Designing a helical minibinder against a Knr4/Smi1-like protein

How does a small protein grip a surface made largely of loops and rich in negative charge? The site on this Knr4/Smi1-like domain-containing protein from Pseudomonadota mixes aspartates and glutamates with polar and aromatic groups, all of which would otherwise be content in water. Our 72-residue binder lays two helices across it. Every structure and binding effect described here comes from a prediction model, not from a laboratory test.

The target sequence is MTDNPFRTPTDAEISDAESRLNFRFPDQYIRFLKGGSDVENAAFEPAVILGGCSHLDIFEITETAWAQGVPRDWLPFIEDNSDYFCISEAGVVRYWSHNGSTDESWPTFAAWFEQVCIALE

The starting binder is GLSPAEIQARIEILKAEDSELKKEADAITQEIKALGLSEDTFKSRGLKVMQEGRKIRAPILKRIRRLRKLQQ

Each candidate makes one mutation in the template, the best design so far, and is compared with it.

Does K22L improve binding, or is it a liability? It is predicted to be a serious liability. In the binder's first helix, K22 forms a salt bridge with the target's D83 and rests against D80 and N81. With leucine, no reliable complex emerges, probably because a hydrocarbon side chain offers this acidic pocket neither charge nor hydrogen bonds.

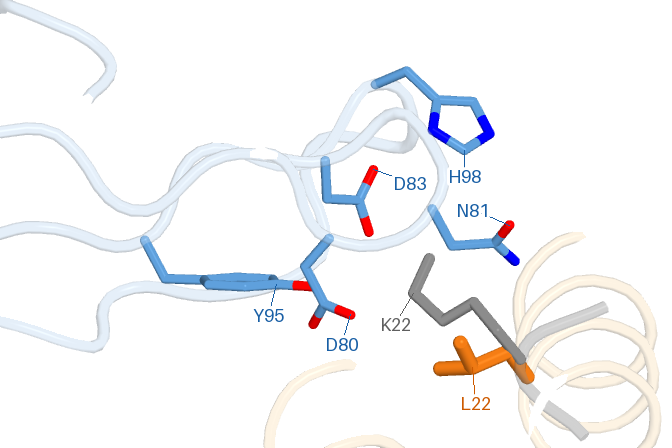
K22L near target D80, N81 and D83, with the old side chain gray, the new one orange and the target's residues blue. Here and below, any dashes link polar atoms that lie close in one sampled model; a bond that most other predictions lack is treated as absent in the text.

Consider R68M: does binding drop? No, it is predicted to hold steady. Late in the second helix, R68 lies against the target's P5 and pairs with E45, whereas methionine only grazes E45. New contacts from binder I64 and R65 to the target's N41–A43 stretch may compensate. The template keeps arginine.

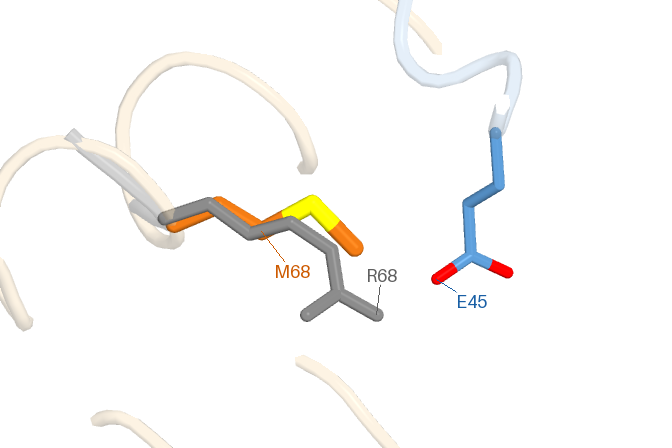
R68M beside target E45, with the old binder laid onto the new pose.

Were the binder to carry L47Q, how would it fare? Likely better than the template. L47, in the second helix, simply leans on the target's E104. Glutamine keeps that contact and hydrogen-bonds to T102, while its backbone bonds to that of S101. Binder Q51 also gains a hydrogen bond to E104. An amide seems to suit this polar loop better than leucine, and L47Q joins the template.

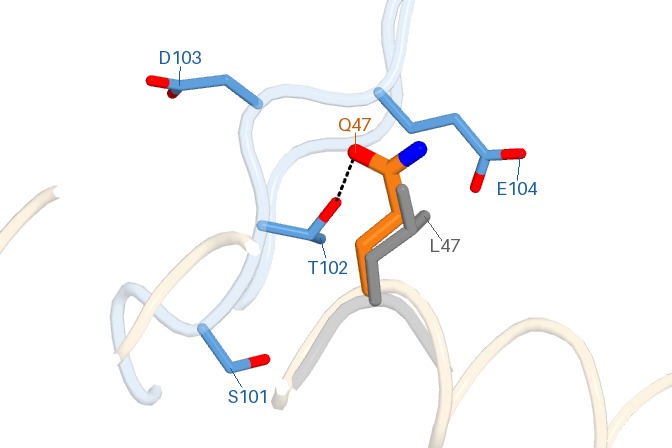
L47Q alongside target S101, T102, D103 and E104.

Does K69P sacrifice binding strength? No, predicted strength is preserved. K69 sits against the target's F6 and forms a salt bridge with D38, while proline merely brushes E40. Proline usually disrupts helices, but so near the chain's end there may be little to disrupt. With no gain, lysine stays.

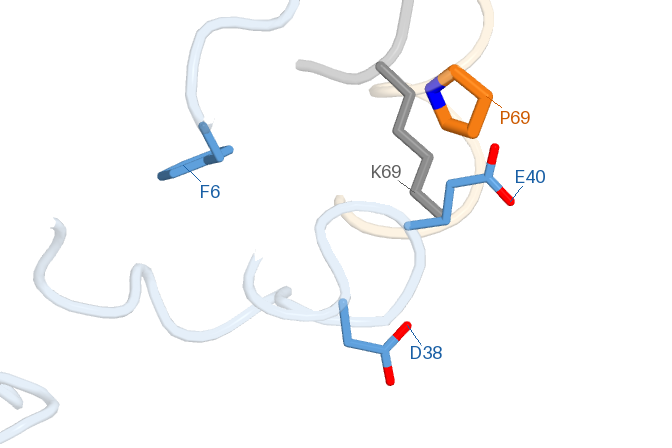
K69P near target F6, D38 and E40.

Is the R54Q variant a weaker or stronger partner? Far weaker, the model suggests. From the middle of the second helix, R54 packs against the target's F44, F85 and L120 and pairs with E104. Glutamine is shorter and uncharged, so it presumably cannot serve both roles, and the binder finds no convincing placement.

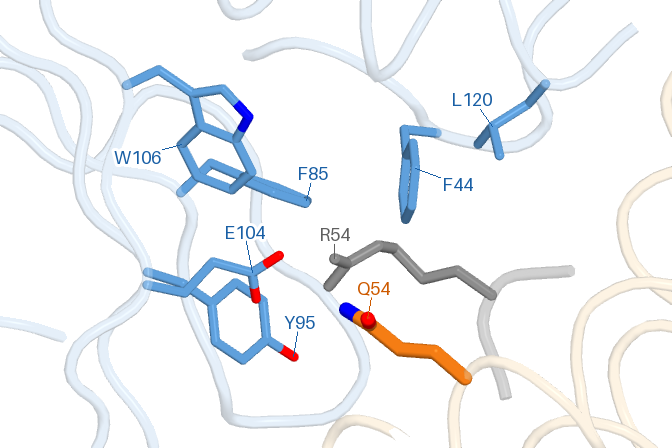
R54Q among target F44, F85, Y95, E104 and L120.

If we introduced R54A, should we expect the binder to improve? No, expect a steep decline. Again the model cannot settle on a complex. Alanine favors helices, but its methyl group is unlikely to replace arginine's hydrophobic packing and cannot pair with target E104.

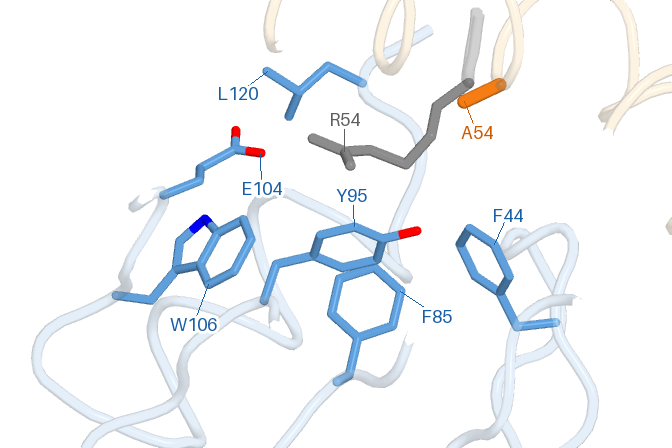
R54A with target F44, F85, Y95, E104 and L120 around it.

Does R57P help binding, or hurt it? It is predicted to hurt badly. R57 forms a salt bridge with the target's D80, and the proline variant has no dependable binding position. Proline both removes the charge and may kink the second helix, causes that this candidate cannot separate.

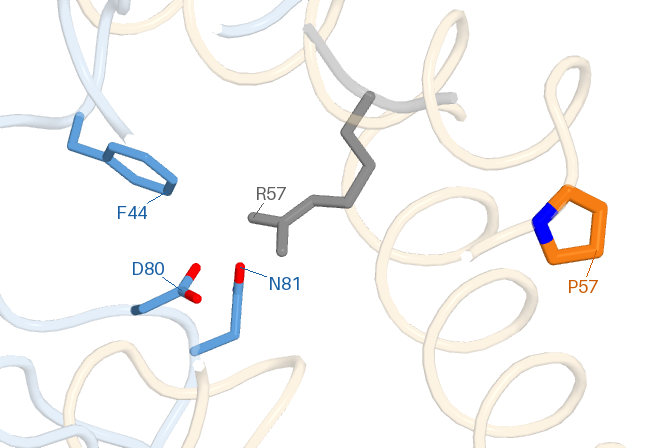
R57P near target F44, D80 and N81, with the variant laid onto the earlier design's pose.

Now judge K43D: does binding fall? Yes, it falls sharply in the prediction. Early in the second helix, K43 runs along the target's S101, T102 and D103, forming a salt bridge with the last. Aspartate makes no lasting contact, and binder T29 and F42 lose their hold on S101. Repulsion from D103 plausibly pushes this end away.

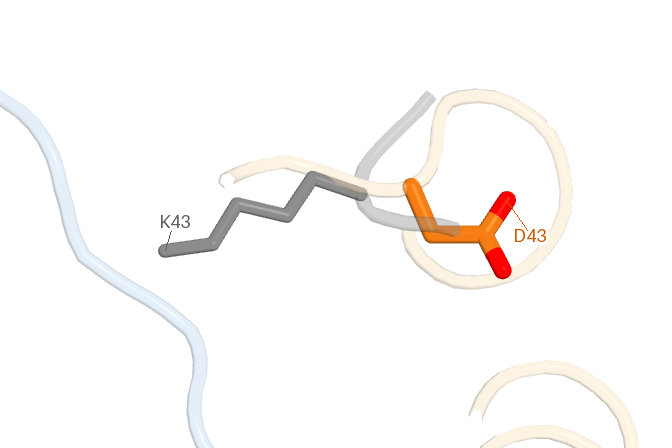
K43D with the old binder laid onto the new pose, and no target residue close enough to be drawn.

How would a binder carrying G46S fare against the template? Likely better. G46 just skims the target's S101, and serine skims T102 as well. Further along, binder K62 gains contact with target A43 and a hydrogen bond to the I118 backbone, though Q47 loses its backbone bond to S101. Serine may steady the second helix, being less flexible than glycine, but its own contacts explain little. G46S is carried forward.

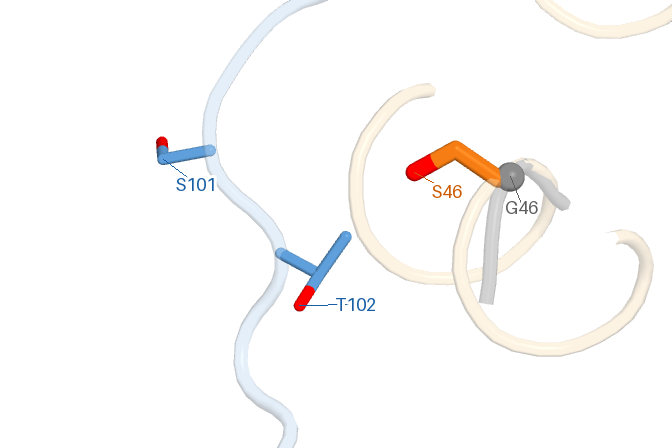
G46S next to target S101 and T102.

Does R57E cost binding strength? Yes, the predicted cost is large. Arginine's salt bridge to target D80 disappears, glutamate finds no stable partner, and the binder shifts, with K22 now pairing with D80. Like charges probably repel here. Together with the proline result, this suggests that position 57 needs its positive charge.

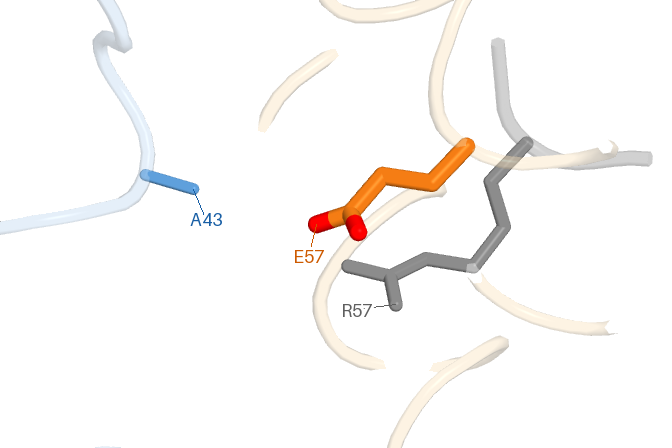
R57E and target A43, with the old binder laid onto the new pose.

Does K62Q make a weaker or stronger partner? Much weaker, according to the model. In the second helix, K62 lies against the target's N41 and A43 and hydrogen-bonds to the backbone of I118 and L120. Glutamine holds none of these contacts. Lysine's reach and charge seem well suited to backbone carbonyls at the end of a target helix.

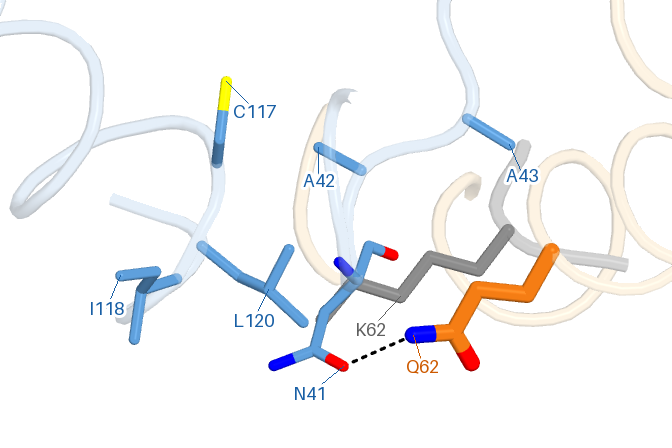
K62Q near target N41, A43, I118 and L120.

Should we expect K69R to improve the binder? No, expect a decline. Arginine retains lysine's contact with target F6 and the salt bridge to D38, but loses E40. Binder K62 also parts from target A43 and I118. The larger head group may unsettle its surroundings, so keeping the charge is evidently not enough.

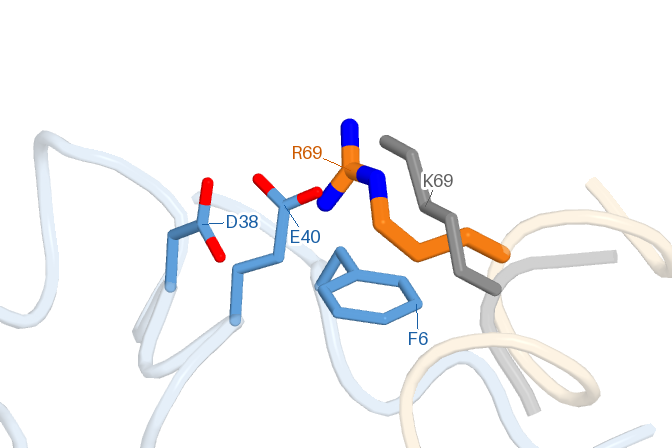
K69R beside target F6, D38 and E40.

Is Q47R an improvement or a liability? A major liability, as modelled. Arginine keeps glutamine's contact with target E104 and even adds a salt bridge to D103, yet binder K62 again loses A43 and I118. Perhaps the longer side chain alters how the helix sits. A new ion pair need not make a better interface.

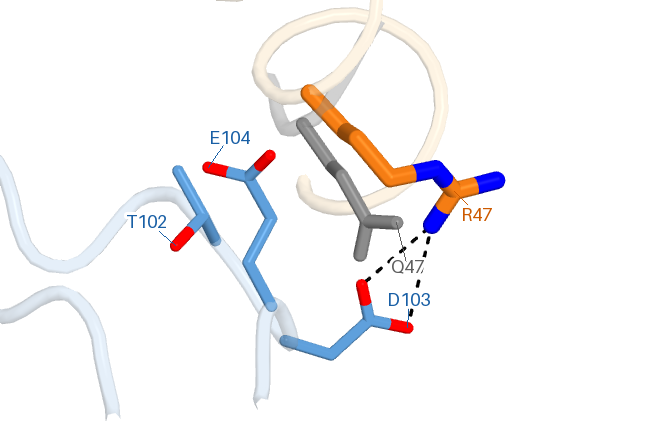
Q47R alongside target T102, D103 and E104.

Take Q51L next: does binding drop? Yes, the model has it dropping. Q51, in the second helix, hydrogen-bonds to the target's E104, which leucine hardly reaches. Binder M50 gains packing on target Y95, but that apparently does not repay the lost polar bond.

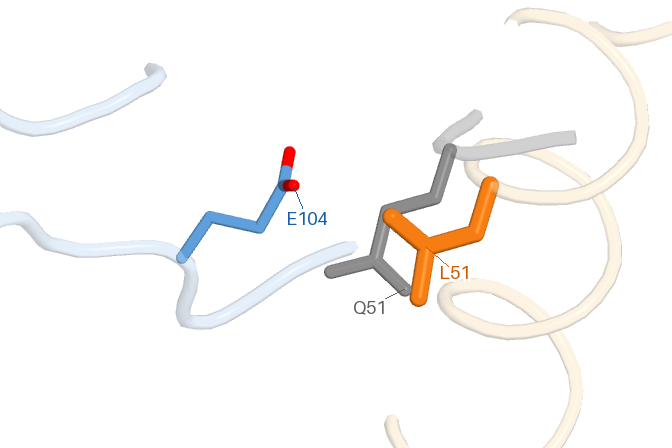
Q51L next to target E104.

Were the binder to carry R54N, how would it compare? Likely far worse than the template. R54 now packs on target Y95 as well as F44, F85 and L120, still pairing with E104. Asparagine, like glutamine and alanine, yields no trustworthy complex. All three lack arginine's length and charge, so we cannot tell which matters more.

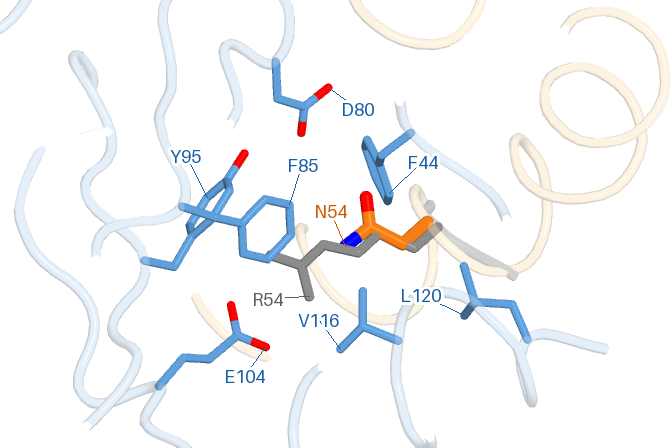
R54N among target F44, F85, Y95, E104 and L120, with the variant laid onto the earlier design's pose.

Does K69I sacrifice binding strength? Yes, a great deal in the prediction. Isoleucine still touches target F6 but gives up D38 and E40, and distant contacts go too, including binder K33's hydrogen bond to the N99 backbone. Since proline lost the D38 salt bridge without harm in an earlier template, and arginine kept it yet fared worse, the contacts do not explain this position's behavior.

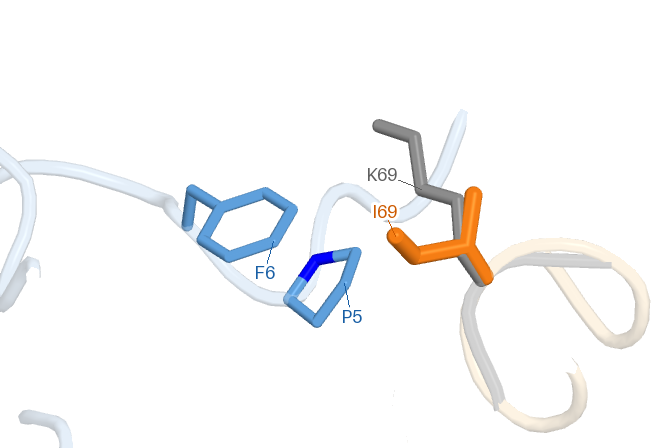
K69I near target P5 and F6, with the old binder laid onto the new pose.

The best design therefore carries L47Q and G46S. It is predicted to bind far better than the starting binder, with a confidently modelled interface.

Its sequence is GLSPAEIQARIEILKAEDSELKKEADAITQEIKALGLSEDTFKSRSQKVMQEGRKIRAPILKRIRRLRKLQQ

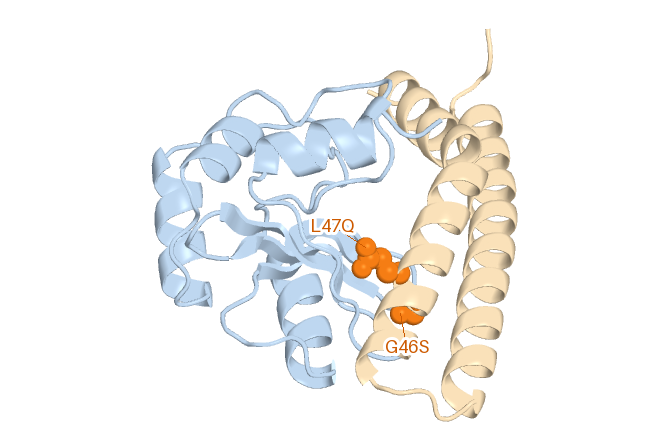
The final complex, with the target pale blue, the binder pale orange and the side chains that differ from the start as orange spheres.

What, then, does this target want? The predictions favor long, positively charged side chains at particular binder positions: K22 for target D83, K43 for D103, R57 for D80, and K62 for the backbone of I118 and L120. They especially favor R54, which combines packing on F44, F85, Y95 and L120 with a salt bridge to E104. Along the target's S101–E104 loop, they prefer neutral polar residues, with serine at binder position 46 and glutamine at 47 and 51. Position 68 tolerates methionine, while at 69 nothing tried beats lysine.

The predictions argue against facing the target's acids with more acids, trading polar partners for leucine at 22 or 51, shortening R54, or placing proline mid-helix. Nor do they reward arginine everywhere, as positions 47 and 69 show: a positive charge seems to help only where its side chain also fits.